# Mutating a nanobody against a 4'-phosphopantetheinyl transferase

The starting design is a 116-residue nanobody (VHH) that sits against helices and neighbouring loops of its target, a 4'-phosphopantetheinyl transferase superfamily protein from Lactobacillaceae.

Target: MIIGIGTDIQEIKRIENILIKYDQLVIGEIYSREEWTSIFNSKTPYLKATILFSMKESVTKAMGTGFRGFKFSDIVVEFGDKINIKILPNNLYEYKHANFHCTFSYSESLVYTTVILERKHA

Starting nanobody: EVQLVESGGGLVQAGGSLRLSCAASGSTFNTLLNGWYRQAPGKQRVVVASIMSGGSTKYSNSVKGRFTISRDNAKNTVYLQMNSLKPEDTAVYYCWLLDRGLNDYWGQGTQVTVSS

Co-folded model of the target and the binder:
Amino acid sequence: MIIGIGTDIQEIKRIENILIKYDQLVIGEIYSREEWTSIFNSKTPYLKATILFSMKESVTKAMGTGFRGFKFSDIVVEFGDKINIKILPNNLYEYKHANFHCTFSYSESLVYTTVILERKHA
Amino acid sequence: EVQLVESGGGLVQAGGSLRLSCAASGSTFNTLLNGWYRQAPGKQRVVVASIMSGGSTKYSNSVKGRFTISRDNAKNTVYLQMNSLKPEDTAVYYCWLLDRGLNDYWGQGTQVTVSS
């Protein structure tokens, strides 16, 4: 059962400006250590950072009013065969039984992300 | 649009305390991060403390345990309680806000001077 949907559009230049302007204390509020390592090692770090940021925005929109007291870095986006979302701390019961279906697309200047939140209930 | 106005700076002896205030005008519903930077003479502006819209806080190592950031949502005001002040804390302190659209806003700064 679909219980939420979120979408976001983000300018790559805005993310680039933030990454140039601010140090790790601020950036660590936005990106996890694992995500930052991935950005730093990317051939296209500003694009990667924009996808990650926009994905977190779409996650918060899909979760609606259930998202409180979390840092943006507590929403961890992992790339693999599929895009996986982890919400820290891991003890939040309502998300333990949920699937995040995530996708993105981009142009030279913009990133688009979409997240569908689905409950696994049996 | 957001405008930020700082107050509470001044001259204080080492070991003393000050409380900085930053009042925000305009809509703060889209706040991602709110906080304080400082700039010592001849140095770059650096973060001191931040608070997320959800209430989570973070501090630079140099102020951890001595400074406390807090927010009064009803007044749209963020505070920095500065205890056990050291001469090294002497700087212009800037209120700062980053919204979820990644626009940043800065106050004009307030001078804090800690005499030895």

Numbering runs sequentially along each chain, without an antibody scheme. All structures here, like every gain, loss and tie, are computed rather than measured.

In CDR1, binder L32 rests on target I30, F53 and F72. CDR2 lies along target L25, E29, K71 and F72. In CDR3, binder R100 and D104 form salt bridges with target E57 and K21 respectively, while binder W96 joins framework residue Y37 against target Y22.

## Round 1: D to S at position 104

Q: What does this mutation mean for binding?

A: Reduced binding is predicted. Binder D104 pairs with target K21 and hydrogen-bonds to target Y22. Serine is shorter and uncharged, so it presumably gives up the salt bridge, though the variant cannot be placed reliably.

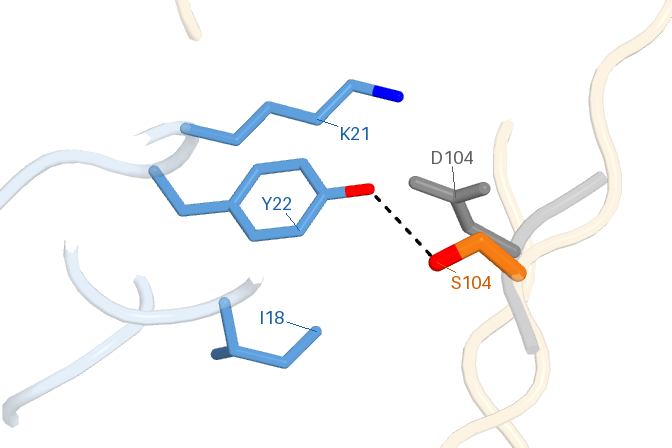
D to S at position 104, with the old side chain gray, the new one orange, and target I18, K21 and Y22 blue. Only one of the repeated predictions is pictured each time, with dashes for its possible hydrogen bonds; the discussion ignores those that don't recur across predictions.

## Round 2: G to R at position 54

Q: Is arginine here likely to harm binding?

A: Yes, it is predicted to be harmful. Binder G54 in CDR2 only grazes target G69. A long, positive side chain may suit this loop poorly, but no dependable structure shows why.

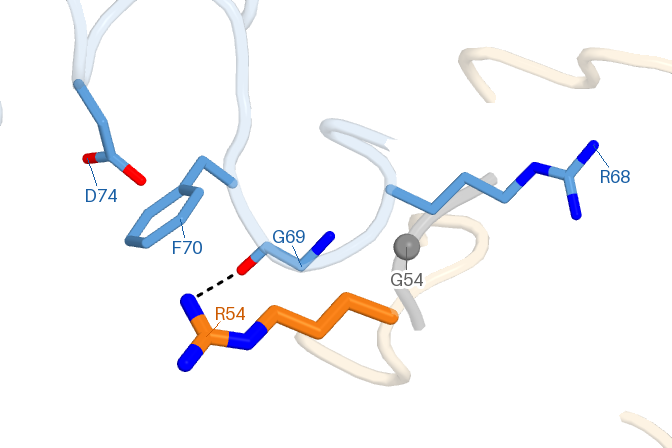
G to R at position 54, with target R68, G69, F70 and D74.

## Round 3: L to G at position 33

Q: Is this an improvement or a regression over the current lead?

A: A predicted regression. Binder L33 leans on target E29. Glycine removes that side chain and makes the backbone more flexible. Either could matter, as the new binding arrangement is uncertain.

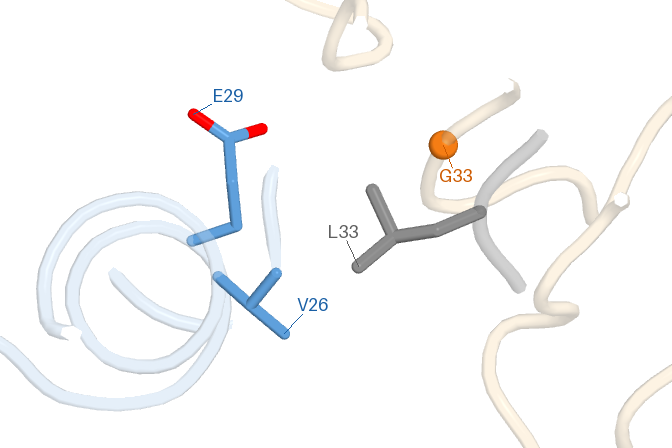
L to G at position 33, with target V26 and E29.

## Round 4: D to Y at position 104

Q: Could tyrosine cost the binder some of its grip?

A: Yes, the modelled grip loosens greatly, and no clear placement emerges. Like serine, tyrosine lacks the charge to pair with target K21. Its bulk beside target Y22 may explain the larger penalty.

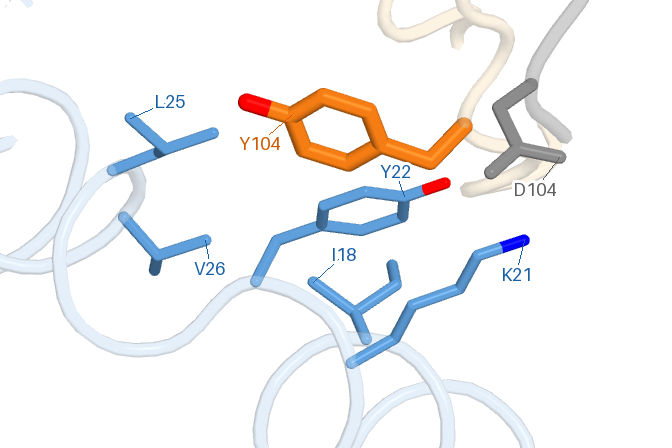
D to Y at position 104, with target I18, K21, Y22, L25 and V26.

## Round 5: L to F at position 33 and Y to K at position 59

Q: Does this pair reduce affinity?

A: Yes, computed affinity decreases. In the lead, binder L33 touches target E29, while binder Y59 has no consistent partner. The variant's contacts are uncertain, and neither mutation can be blamed alone.

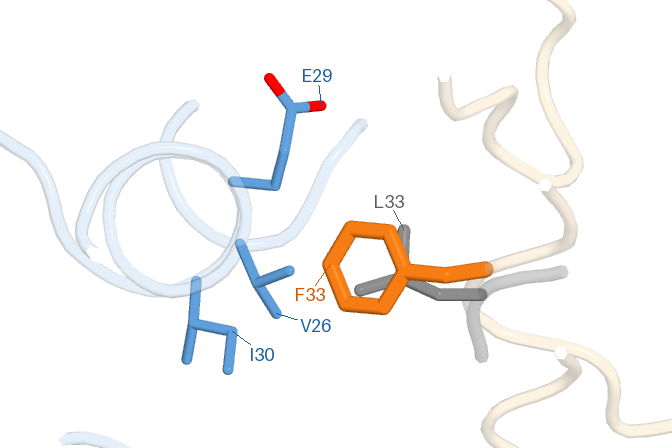
L to F at position 33, with target V26, E29 and I30.

## Round 6: M to L at position 52

Q: What is the consequence for binding?

A: Predicted binding is reduced. Binder M52 lies against target K71 and F72. Branched leucine may fit less readily than flexible methionine, although there is no trustworthy complex to confirm it.

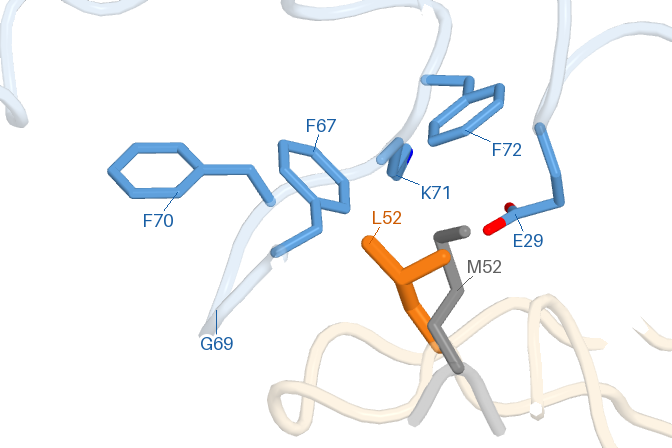
M to L at position 52, with target residues including E29, K71 and F72.

## Round 7: K to Y at position 58

Q: Is this mutation likely to hurt binding?

A: Yes, harm is predicted. Binder K58 runs alongside target L25 and E29. Tyrosine removes a positive charge near that glutamate, a plausible cost, but its placement is unresolved. The starting design remains the current lead.

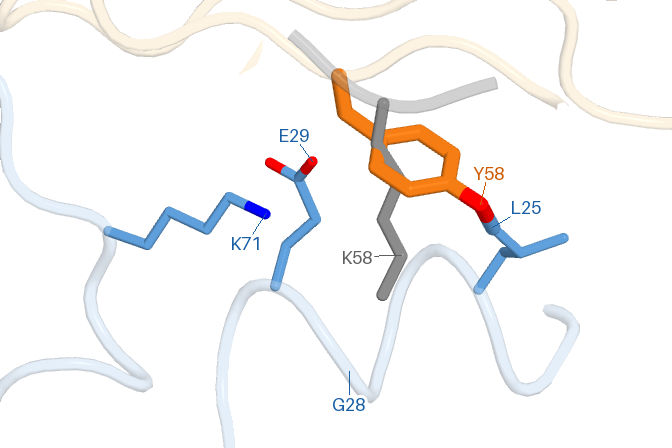
K to Y at position 58, with target L25, G28, E29 and K71.

## Round 8: S to L at position 50

Q: Does leucine improve on the current lead or fall behind it?

A: It is a large predicted improvement. Binder S50 in CDR2 hardly reaches target E29, whereas leucine settles onto target L25 and V26. Covering these hydrophobic helix residues probably outweighs the contacts lost between binder M52 and target F72, and binder S56 and target K71. This variant becomes the current lead.

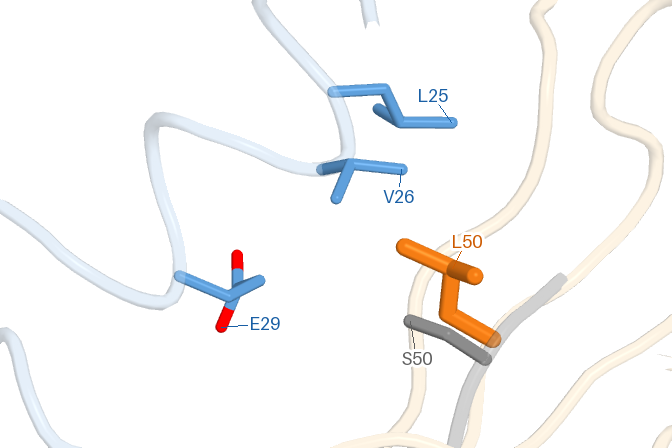
S to L at position 50, with target L25, V26 and E29.

## Round 9: K to R at position 58

Q: Could this exchange loosen the binder's hold?

A: No, the computed hold stays about the same. Binder K58 now forms a salt bridge with target E29, and arginine preserves it, though close to the like charge of target K71. Either positive residue seems to serve, and the lead keeps lysine.

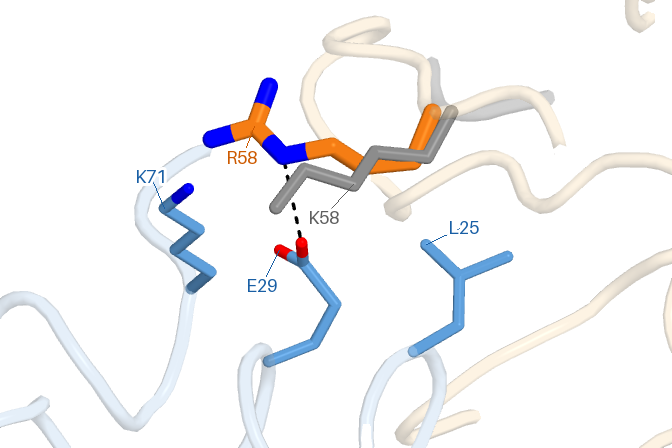
K to R at position 58, with target L25, E29 and K71.

## Round 10: L to A at position 102

Q: Does alanine reduce affinity for the target?

A: No, predicted affinity increases. Binder L102 contacts target R14, I15, I18 and F53, of which alanine retains R14 and F53. Elsewhere, binder L98 reaches target I18, binder N103 meets target R14, and the backbone of binder G101 hydrogen-bonds to target Q10, while binder L32 leaves target I30. The smaller residue may let CDR3 seat itself better. The mutation is carried forward.

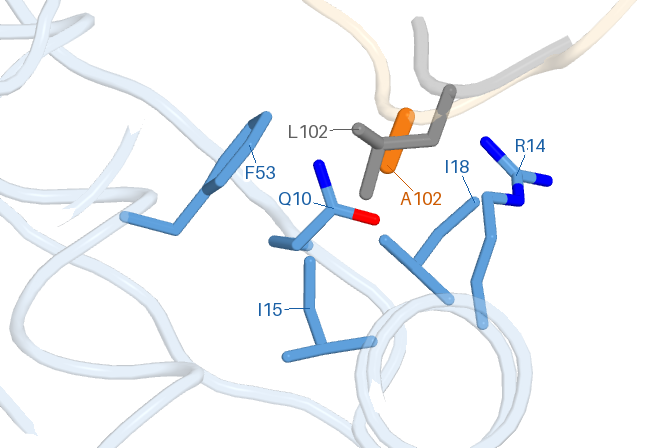
L to A at position 102, with target Q10, R14, I15, I18 and F53.

## Round 11: G to D at position 101

Q: How does binding respond?

A: Predicted binding is essentially unaltered. This position hydrogen-bonds to target Q10 and R14 through its backbone, which aspartate also supplies. The new charge sits near target D8 without evident net cost. Glycine stays.

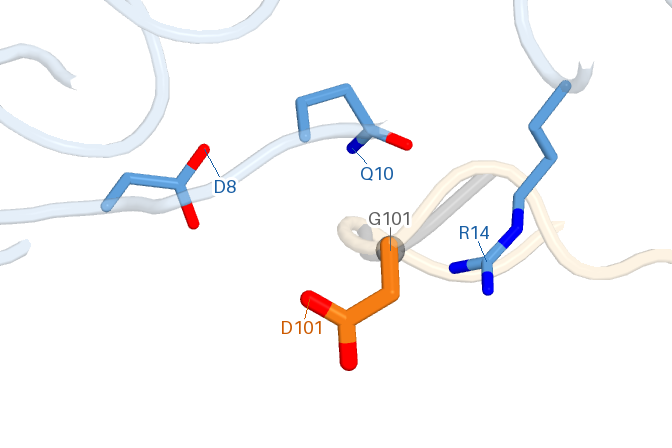
G to D at position 101, with target D8, Q10 and R14.

## Round 12: L to S at position 50

Q: Is serine here likely to be harmful?

A: Yes, the predicted harm is large. This position loses its contact with target L25 and V26 and merely brushes target E29. Binder S56 regains target K71 and CDR3 contacts shift, without making up the loss. The reversal supports the value of covering that hydrophobic patch, and leucine stays.

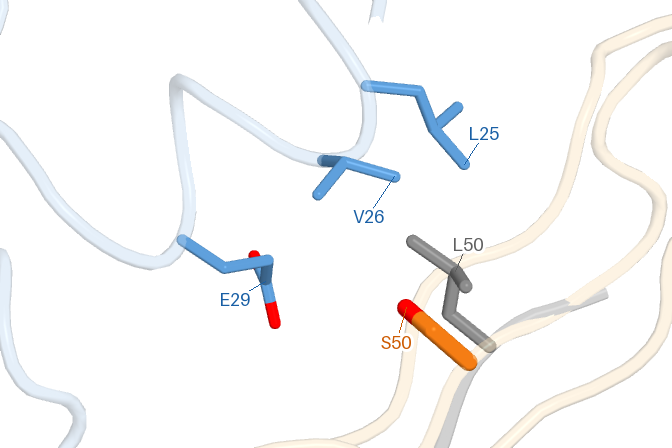
L to S at position 50, with target L25, V26 and E29.

## Round 13: L to P at position 32 and W to I at position 96

Q: Is this pair an advance or a regression?

A: A large computed regression, with no convincing bound arrangement. In the lead, binder L32 rests on target F53 and F72, and binder W96 on target Y22 and V26. Proline may distort CDR1, and isoleucine cannot supply tryptophan's hydrogen bond to target Y22. Their effects cannot be separated.

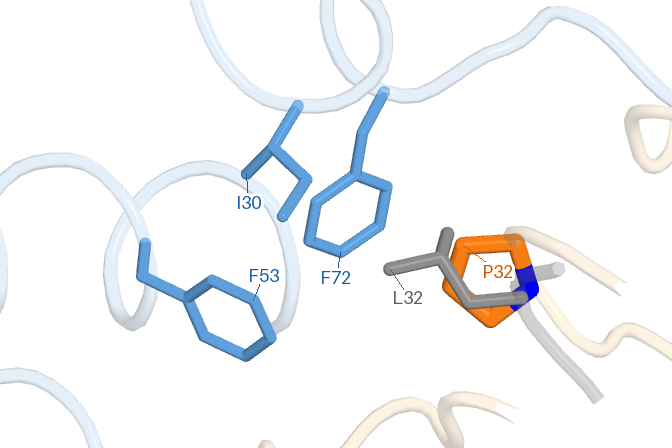
L to P at position 32, with target I30, F53 and F72.

## Round 14: D to Y at position 99 and D to E at position 104

Q: Could these mutations cost the binder some grip?

A: Yes, the predicted grip loosens sharply. Yet binder E104 keeps aspartate's interactions with target K21 and Y22, and position 99 gives up only a glancing touch on target F53.

Elsewhere, binder L98, R100 and N103 lose their packing against target I18, F72 and R14 respectively, while CDR1 and CDR2 gain contacts around target F67 and R68. CDR3 may be unsettled, but either mutation could be responsible. Neither is kept.

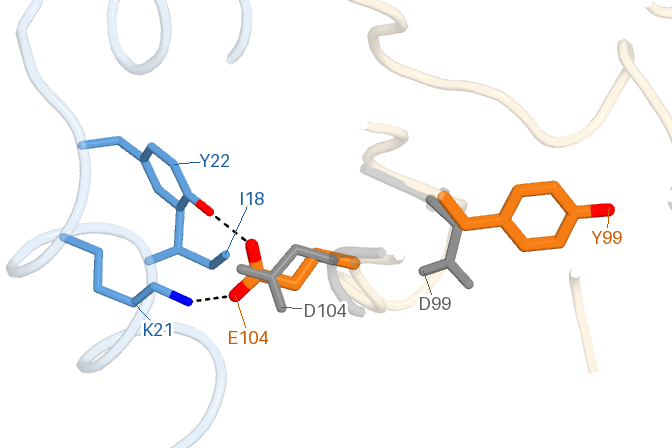
D to Y at position 99 and D to E at position 104, with target I18, K21 and Y22.

## Round 15: K to M at position 58

Q: Does methionine lower affinity?

A: Yes, modelled affinity falls. Methionine lies against target L25 and E29 but cannot form lysine's salt bridge to the latter. Among other shifts, binder L50 loses target L25. With arginine tolerated and tyrosine unfavorable, positive charge appears useful here. Lysine stays.

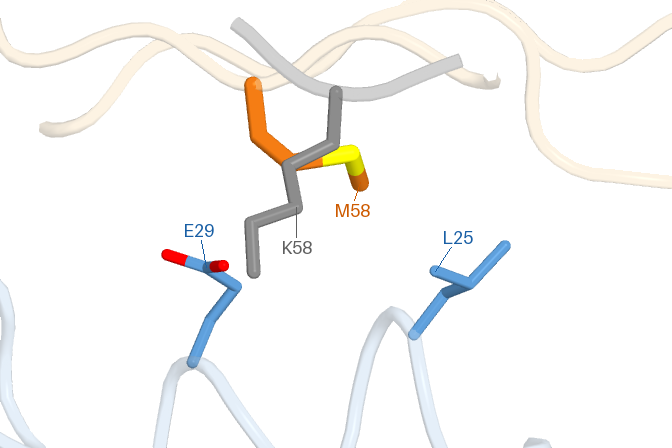
K to M at position 58, with target L25 and E29.

## Round 16: L to F at position 50 and G to D at position 54

Q: What do these mutations do to binding?

A: Enhanced binding is predicted. Binder F50 covers target L25 and V26 and extends to target E29. Binder D54 lies against target G69, F70 and K71, a loop glycine scarcely reaches, despite the like charge of target D74 nearby.

Binder S53 gains a hydrogen bond to the backbone of target F70, while binder L33 and V47 lose target E29 and L25 respectively. Fuller packing at either mutated site could explain the gain. Both mutations enter the current lead.

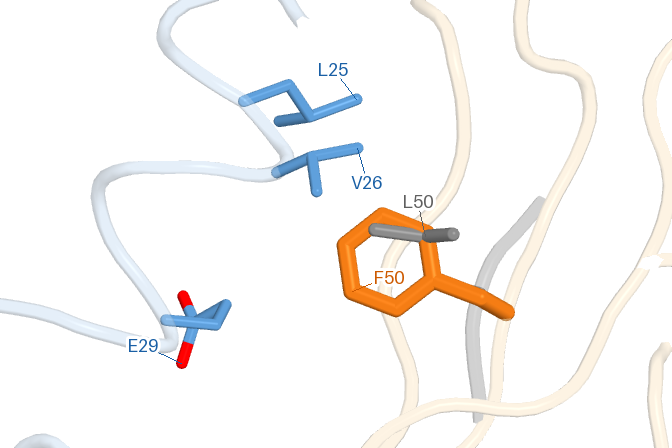
L to F at position 50, with target L25, V26 and E29.

## Round 17: W to Y at position 96

Q: Is this aromatic exchange likely to harm binding?

A: Yes, a large loss is predicted. Tyrosine still touches and hydrogen-bonds to target Y22 but no longer reaches target V26. Binder D104 and W106 also stop packing against target Y22, though binder L98 picks up target I18. Tryptophan's larger ring system seems to hold this cluster together, and it stays.

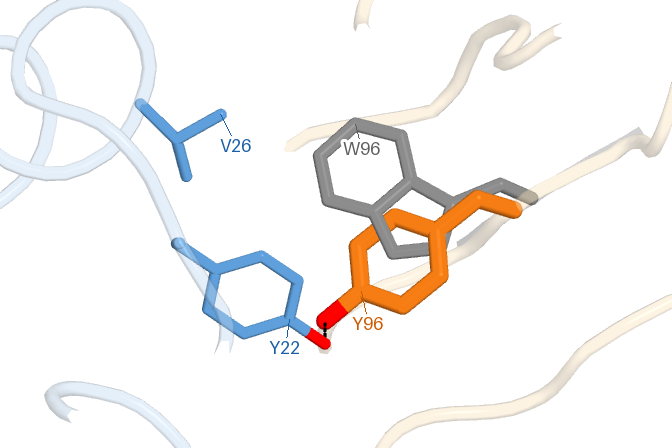
W to Y at position 96, with target Y22 and V26.

## Round 18: S to M at position 53

Q: Is this an improvement or a regression?

A: Neither; it is predicted to perform on par. Methionine trades serine's hydrogen bond to the backbone of target F70 for faint contact with target R68 and G69, suggesting that the bond adds little. Serine stays.

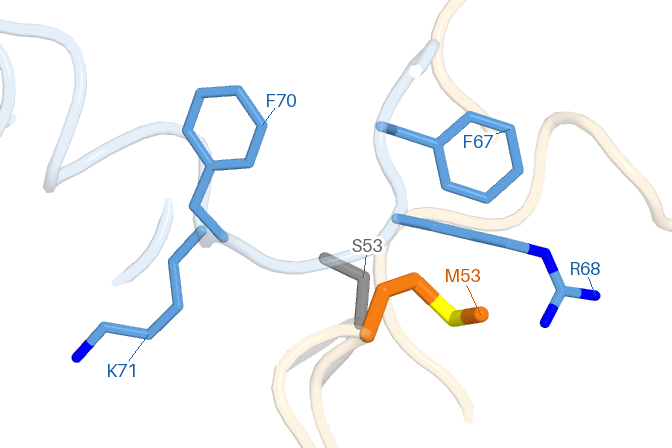
S to M at position 53, with target F67, R68, F70 and K71.

## Round 19: D to Q at position 54

Q: Could glutamine weaken the grip?

A: No, the computed grip stays much as before. Glutamine keeps the contacts with target G69, F70 and K71 and removes the like charge near target D74, while binder S53 loses its hydrogen bond. Negative charge seems unnecessary here, though the lead retains aspartate.

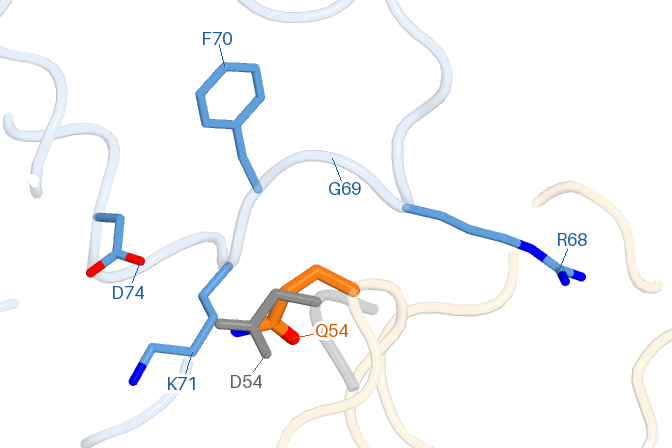
D to Q at position 54, with target R68, G69, F70, K71 and D74.

## The resulting design

The best design is the one from round 16, predicted to bind far better than the start and with a confidently modelled interface. Its net mutations are S to F at position 50, G to D at position 54 and L to A at position 102.

Final nanobody: EVQLVESGGGLVQAGGSLRLSCAASGSTFNTLLNGWYRQAPGKQRVVVAFIMSDGSTKYSNSVKGRFTISRDNAKNTVYLQMNSLKPEDTAVYYCWLLDRGANDYWGQGTQVTVSS

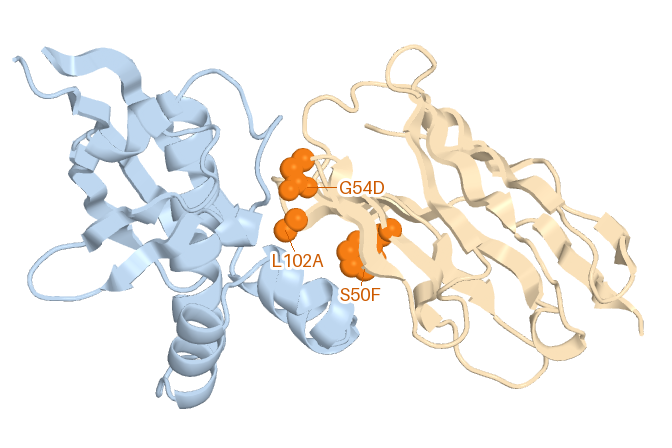
The final complex, with the target pale blue, the binder pale orange and the side chains that differ from the start as orange spheres.

## What this target wants from a binder

The predictions favor hydrophobic cover over target Y22, L25 and V26, supplied by leucine or phenylalanine at binder position 50 and tryptophan at 96. Around that patch they favor complementary charges: aspartate at binder position 104 for target K21, and lysine or arginine at binder position 58 for target E29.

Elsewhere on the binder, they prefer alanine to leucine at 102 and methionine to leucine at 52, and accept aspartate or glutamine at 54. Positions 53 and 101 tolerate the substitutions tried. Binder L32 stays against target F53 and F72, and binder R100 against target E57, though neither is tested alone.

The predictions argue against serine at binder position 50, a smaller side chain at 96, uncharged residues at 58 or 104, glycine at 33 and arginine at 54.